Student: The target is a transcriptional regulatory protein: MIKVLIVDDDFMVAKVHAGFIQRTAGFTVVGAAHTGAQAVADTERLQPDLVLLDIHLPDINGLDLMHRLRAVAPELDVLVISAAREVETVRKALRGGIVHYLIKPFSQTDLQERLEHYRNAYQGLEQAKDGADQSDVNRVFGLDRTERPLPKGCSVETLKLVETALHATSSDLSAAELAEQLGTSRVSARRYLEYLHDEGTLDVRLKYGVGRPERRYVLKGR

The starting minibinder is: MSVKEELKETKKVAKKLMKLYKKKLDDESMSYFIEFLNLLPDDDYEELFDFFEDFADYMEEKLKKVDDKELKEVFKELEKKWNKWAKAAEQ

The two are predicted to dock like this:
Amino acid sequence: MIKVLIVDDDFMVAKVHAGFIQRTAGFTVVGAAHTGAQAVADTERLQPDLVLLDIHLPDINGLDLMHRLRAVAPELDVLVISAAREVETVRKALRGGIVHYLIKPFSQTDLQERLEHYRNAYQGLEQAKDGADQSDVNRVFGLDRTERPLPKGCSVETLKLVETALHATSSDLSAAELAEQLGTSRVSARRYLEYLHDEGTLDVRLKYGVGRPERRYVLKGR
Amino acid sequence: MSVKEELKETKKVAKKLMKLYKKKLDDESMSYFIEFLNLLPDDDYEELFDFFEDFADYMEEKLKKVDDKELKEVFKELEKKWNKWAKAAEQ
């Protein structure tokens, strides 16, 4: 399994890219970072094999970020997403490194073909280095598949705060209510709640109204 | 309506919103969202719900910055259709 970190400040675009990557055999998304600072921290923490990098970030030029990522992870591969008008600038800035790029707009098929080409080269290198057969590779990746990584933008420290908030209430919480308590976005709060639900800590109940449905999260056993 | 029919209607309104937003705001990301929604299996209710929830949050933030009545009306329609599908699917 090739571990992918997505770096994109648009959470919906990141979600769509993650969905495409998760449906590509041999890949798993280990996180998504929305800022350059988060991308550096996540690269050190999650040890991705590949970064899918959008050049435009709120805090740093994406090309400068790539140099920082390679300083902390010299073996990291990067797939750069850029607009056609930026191609020459990107190519100049990426001299001396192994870099792949993908010009937007692109389809799911374009992304999948690029990832498959990368995977075939990557798997060939891994098999040559280790001399491992397919059963050894599956054993290693199979163990990792039963554990869920923290969602994008999540930290262990914030997860502890979420758990504290859930234990402090005698009832359920919505993502909106949690977000207000923690001072985070609703999307971020939902990611923590869904993580805890997926690992079996929470039950989810739907509350219906005149607008959109609302997920209510409650500790199992309540 | 059946759960399948409610989902089909919800997807139809979501795509209507995506296409309208793309046209009015020249936003190419909406085409990626349409493609991804088409990829999602109709029987994976959890993933579909997660998609609609994230998309609704995304569009709510986008529409705060846009003074366009038609977009806001289609967004409210999406919320209503999504609610009906979710209720039918929970049975």
């Amino acid at each position: 399994m090739i571990k992918v970190l997505i770096v994109d400040d648009d959470f919906m675009v990141a979600k769509v890219h993650a969905g495409f990557i998760q449906r590509t055999a041999g890949f798993t998304v280990v996180g998504a970072a929305h800022t350059g600072a988060q991308a550096v921290a996540d690269t050190e923490r999650l040890q991705p094999d590949l970064v899918l990098l959008d050049i435009h970030l709120p805090d740093i030029n994406g090309l400068d970020l790539m140099h920082r990522l390679r300083a902390v992870a010299p073996e990291l591969d990067v797939l750069v997403i850029s607009a056609a008008r930026e191609v020459e600038t990107v190519r100049k800035a990426l001299r001396g490194g192994i870099v792949h790029y993908l010009i937007k707009p692109f389809s799911q098929t374009d992304l999948q073909e690029r990832l498959e080409h990368y995977r075939n080269a990557y798997q060939g290198l891994e098999q040559a280095k280790d001399g491992a057969d397919q059963s050894d590779v599956n054993r290693v990746f199979g163990l990792d598949r039963t554990e869920r990584p923290l969602p994008k933008g999540c930290s262990v420290e914030t997860l502890k705060l979420v758990e504290t908030a859930l234990h402090a209430t005698s009832s359920d919480l919505s993502a909106a209510e949690l977000a207000e308590q923690l001072g985070t976005s609703r999307v971020s709060a939902r990611r923590y709640l869904e993580y805890l639900h997926d690992e079996g800590t929470l039950d989810v109940r739907l509350k219906y109204g005149v607008g959109r449905p609302e997920r209510r999260y409650v500790l199992k056993g309540r | 309506m059946s759960v399948k029919e409610e989902l089909k209607e919800t997807k139809k309104v979501a795509k209507k919103l995506m296409k309208l937003y793309k046209k009015k705001l020249d936003d190419e990301s909406m085409s990626y969202f349409i493609e991804f929604l088409n990829l999602l299996p109709d029987d994976d209710y959890e993933e579909l719900f997660d998609f609609f929830e994230d998309f609704a949050d995304y569009m709510e933030e986008k529409l705060k910055k846009v003074d366009d009545k038609e977009l806001k009306e289609v967004f409210k329609e999406l919320e209503k259709k999504w609610n009906k599908w979710a209720k039918a699917a929970e049975q």

Every structure and binding outcome here is a prediction from modelling, not a measurement. How would F36→K, E60→M and F75→L change the binder's engagement with the target?

Tutor: They sharply weaken predicted engagement, leaving no reliable pose. On the binder's second helix, F36 rests against target V16, G19 and F20. On its third, E60 pairs with target R186 and R212, while F75, on its fourth, has no steady contact. Putting a charge on a greasy patch and removing salt bridges could both hurt, but their effects cannot be separated.

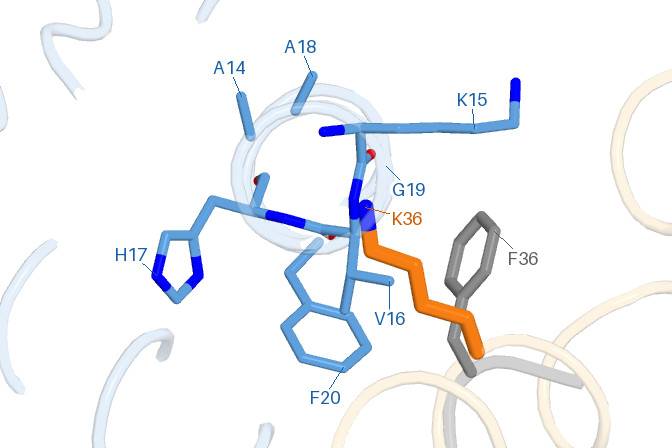
F36→K is laid onto the earlier pose near target V16, G19 and F20, with the old side chain gray, the new one orange and target residues blue. The close-ups each come from a single predicted structure, whose polar contacts are dashed; the discussion ignores those that don't recur across predictions.

Student: Up, down or flat: how does E28→A affect binding?

Tutor: Up, by prediction, so this mutant becomes the incumbent. In helix two, E28 only grazes target P105, whereas alanine packs against it. Binder Y32 moves from P105 to target V16 and H17, hydrogen-bonding to the histidine, though binder E35 loses some packing. The smaller side chain probably lets the helix settle differently.

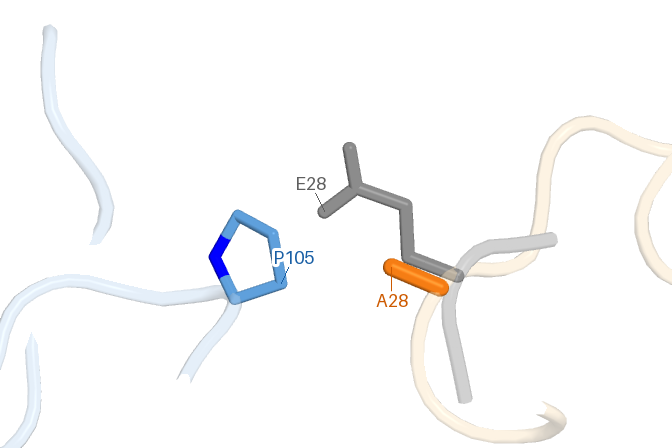
E28→A is shown beside target P105.

Student: Do F33→I, D50→M and W82→F disrupt association?

Tutor: No, predicted association improves, and all three are carried forward. In helix two, I33 keeps target M12 and V16 but lets go of V13. In helix three, M50 gives up the salt bridge to target K15. In helix four, F82 lacks tryptophan's steady contact with target R212 and P213. These losses don't explain the gain, and no single mutation can be credited.

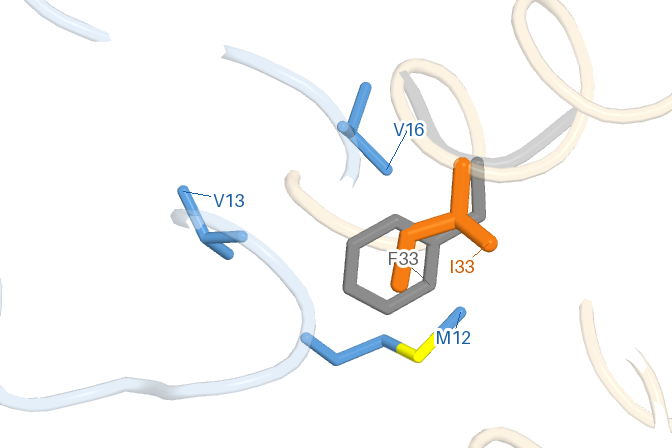
F33→I is shown with target M12, V13 and V16.

Student: What is the expected outcome of F55→D relative to the incumbent?

Tutor: Binding is likely much impaired, and no dependable pose emerges. F55, in helix three, only brushes target M12, so lost contact hardly explains it. The ring may support the binder's own core, where aspartate would be costly to bury.

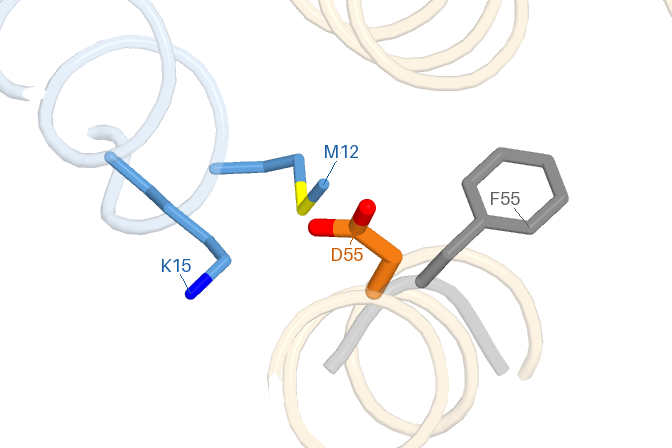
F55→D is laid onto the earlier pose near target M12 and K15.

Student: In which direction do A28→V, Y32→H and F51→K push binding?

Tutor: Steeply downward in the prediction, with no settled placement. In the incumbent, A28 meets target P105, Y32 lies across V13, V16, H17, F20 and F106, and F51 in helix three covers M12. Trading aromatic rings for more polar groups plausibly spoils this largely nonpolar fit, though valine could contribute too.

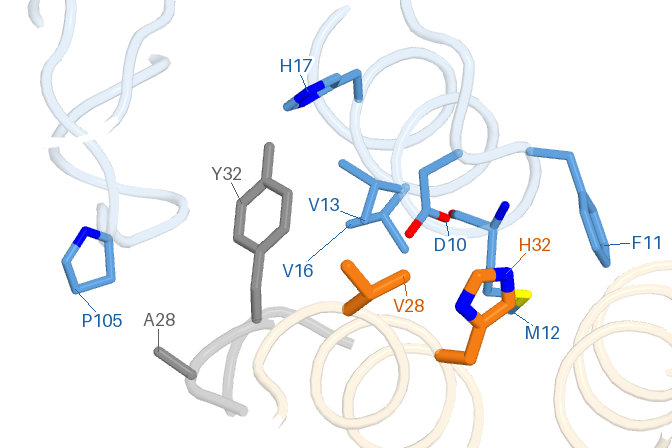
Y32→H and A28→V are laid onto the earlier pose near target V13, V16, H17 and P105.

Student: How would Y32→F alone change engagement?

Tutor: It greatly weakens modelled engagement. Only a hydroxyl is removed, yet the hydrogen bond to target H17 disappears, along with packing on V13, V16, H17 and F20. Phenylalanine retains just F106. That suggests the hydroxyl holds the ring in position.

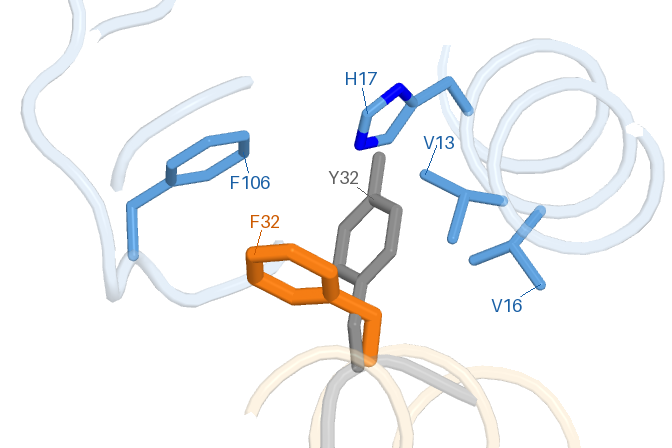
Y32→F is shown with target V13, V16, H17 and F106, the old binder laid onto the new pose.

Student: Up, down or flat for E35→A, F55→Y and Y58→D?

Tutor: Far down, the prediction says, and the pose becomes uncertain. Binder E35 touches target S107 and hydrogen-bonds to the Q108 backbone, which alanine's side chain cannot do. Y58, in helix three, hydrogen-bonds to target D10 and packs on D10, F11 and M12, so aspartate there might be repelled. Position 55, beside M12, also gains a polar group. Any of these could matter.

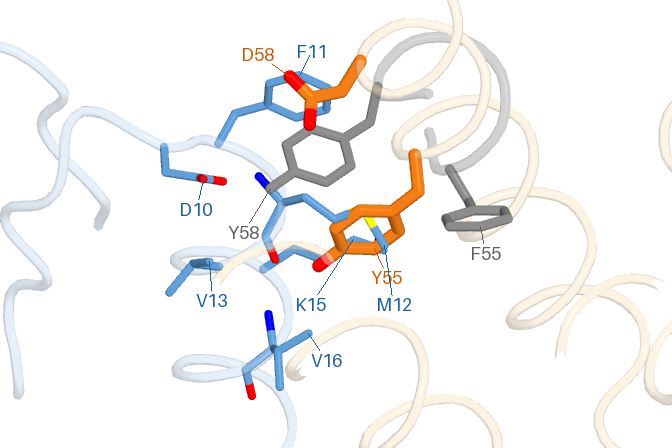
Y58→D and F55→Y are laid onto the earlier pose near target D10, F11 and M12.

Student: Does D54→Y disrupt association?

Tutor: Yes, severely, according to the prediction. D54, in helix three, forms a salt bridge with target K15. Tyrosine packs on K15 and R190 but cannot pair with their charges. Although binder D57 gains a salt bridge to R190, this basic patch seems to prefer an acid at 54.

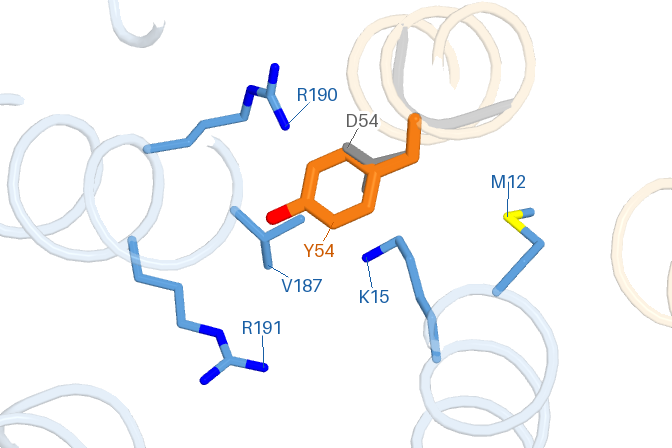
D54→Y is shown near target K15 and R190, the old binder laid onto the new pose.

Student: What outcome is expected for D26→G?

Tutor: Binding is likely improved, making this the new incumbent. Position 26 sits in a binder loop, and neither residue steadily touches the target. Elsewhere, binder F49 gains packing on target E214, and M50 on E194 and R215. Glycine's backbone freedom may help the helices seat themselves, an indirect effect.

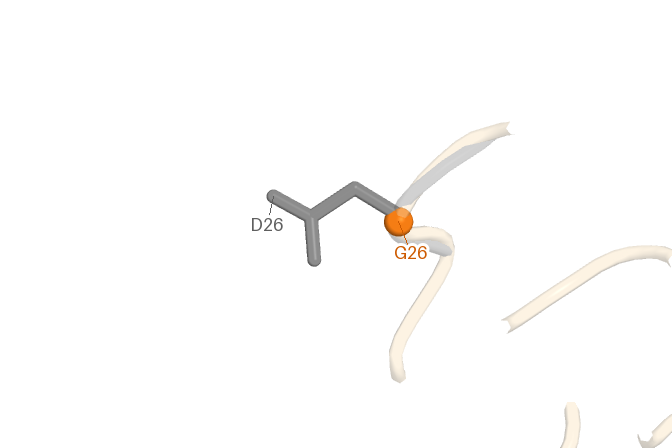
D26→G is shown with the old binder laid onto the new pose and no target residue close enough to draw.

Student: Which way does E35→V push binding?

Tutor: Strongly downward, as modelled. Glutamate now packs on target F20, S107 and Q108 and hydrogen-bonds to the Q108 backbone. Valine merely skims F20 and Q108, apparently lacking both the reach and the polar tip.

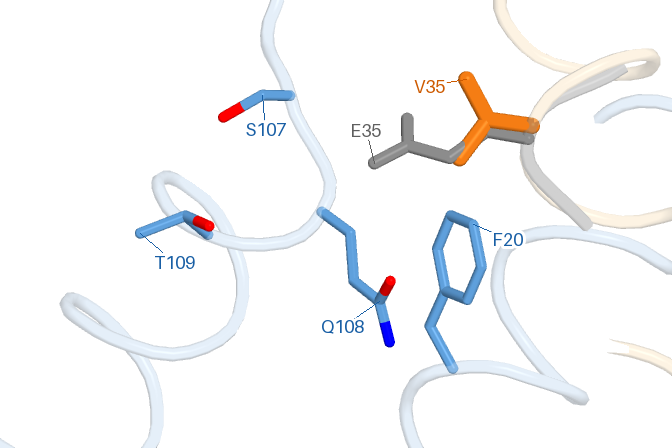
E35→V is shown with target F20, S107, Q108 and T109.

Student: How would F55→K change engagement?

Tutor: It weakens predicted engagement drastically, and no credible pose remains. In this incumbent, F55 packs on target M12. Since either charge fares badly here, the position probably needs a nonpolar side chain.

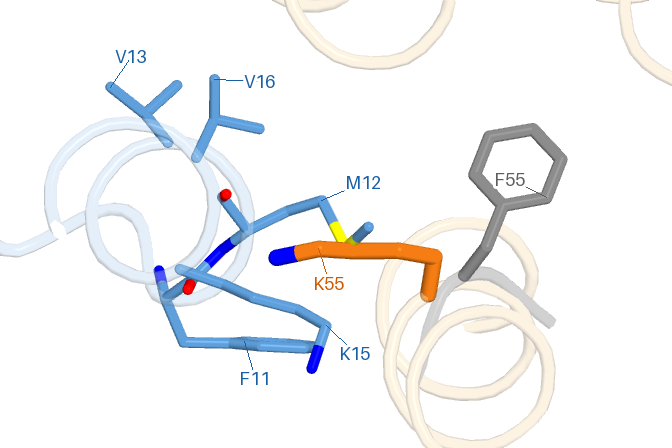
F55→K is laid onto the earlier pose near target M12, K15 and V16.

Student: Up, down or flat for Y32→E, M50→S and E90→S?

Tutor: Down, by prediction. E32 still hydrogen-bonds to target H17 and finds P105 and the F106 backbone, but loses the ring's broad packing. S50 trades packing on target R190, E194 and R215 for a hydrogen bond to K15. In helix four, S90 keeps the bond to target Y208 but loses L206. Polar contacts seem not to repay the combined loss of packing.

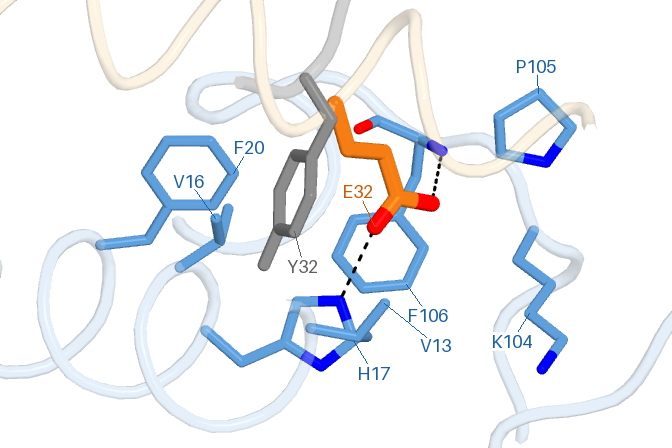
Y32→E is shown with target V13, V16, H17, F20, P105 and F106.

Student: Do Y32→E, I33→M and E90→A disrupt association?

Tutor: Yes, predicted association falls heavily. E32 holds only the hydrogen bond to target H17, and M33 keeps M12 but loses V16. A90 touches target Y208 without bonding to it and loses L206. The steeper drop than in the previous mutant cannot be pinned on one mutation.

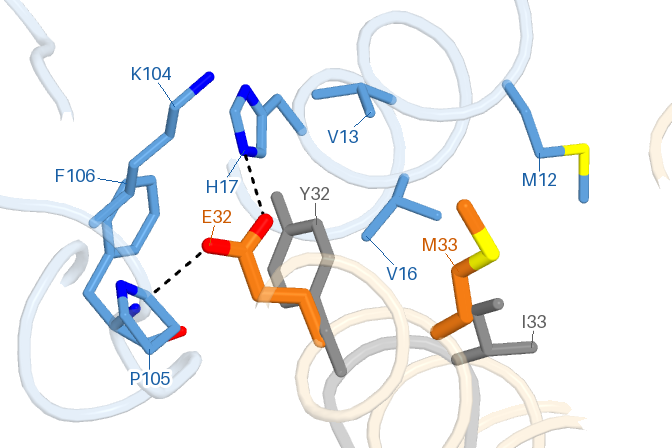
Y32→E and I33→M are shown with target M12, V16 and H17.

Student: What outcome is expected for F36→K, E47→D and D54→A?

Tutor: Binding is likely far poorer, with no trustworthy pose. Lysine again replaces the ring on target V16, G19 and F20. In helix three, shortening E47 may strain its salt bridge to target R23, and alanine removes D54's bridges to K15, R186 and R190. Both F36→K mutants fare badly, but neither isolates it.

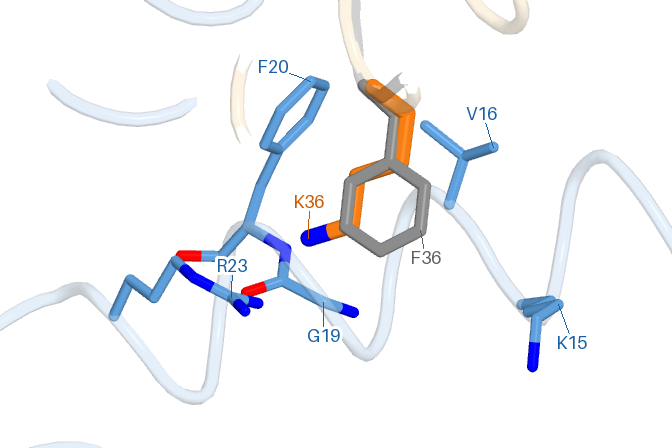
F36→K is laid onto the earlier pose near target V16, G19, F20 and R23.

Student: In which direction do E35→D, K80→R and F82→N push binding?

Tutor: Downward, in the prediction. D35 keeps the charge but loses the Q108 backbone bond and scarcely reaches target F20, suggesting that length matters. F82 packs on target R212 and P213 in this incumbent, and asparagine does not. Neither residue at 80, in helix four, makes steady contact. The blame may be shared.

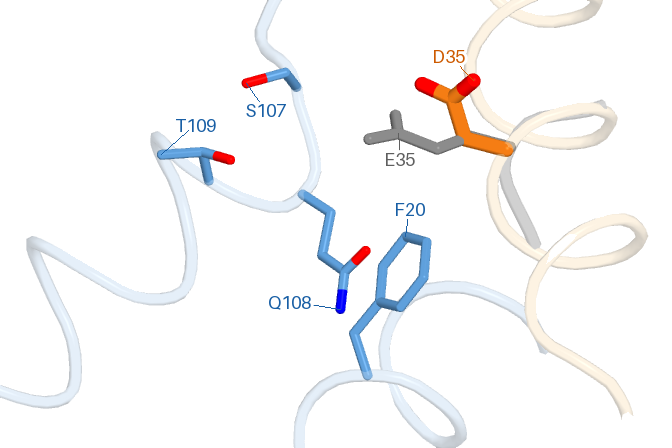
E35→D is shown with target F20, S107, Q108 and T109.

Student: Which design is best overall?

Tutor: The one carrying D26→G, E28→A, F33→I, D50→M and W82→F, predicted to bind far better than the start: MSVKEELKETKKVAKKLMKLYKKKLGDASMSYIIEFLNLLPDDDYEELFMFFEDFADYMEEKLKKVDDKELKEVFKELEKKFNKWAKAAEQ

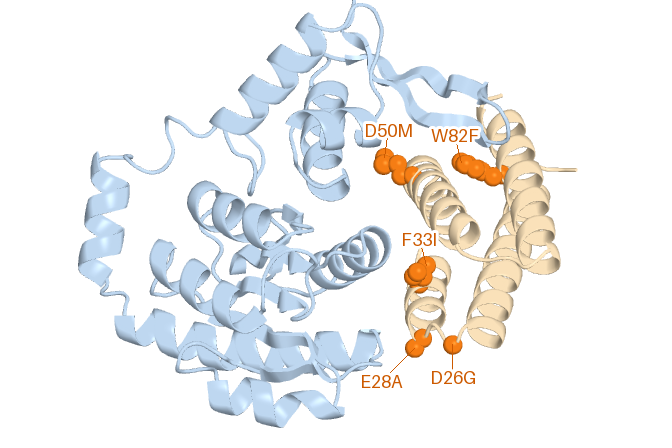
The final complex shows the target in pale blue, the binder in pale orange and side chains that differ from the start as orange spheres.

Student: What does this target want from a binder?

Tutor: The predictions favor nonpolar cover for target M12, V16 and F20, supplied by binder I33, F36, F51 and F55. They favor tyrosine at 32, offering both a ring and a hydrogen bond to target H17, and glutamate at 35, long enough to reach the Q108 backbone. Binder acids face the target's basic residues: D54 meets K15, R186 and R190, E47 meets R23, and D57 and E60 meet R212. Y58 at target D10, F82 at P213 and E90 at Y208 extend the interface, though none is tested alone. Glycine at 26 and alanine at 28 appear to help the fit.

Avoid charge at 55, losing the hydroxyl at 32, shortening 35, or replacing the acid at 54 with a bulky neutral ring. Lysine at 36 or 51 is also suspect, on evidence from combined mutations only.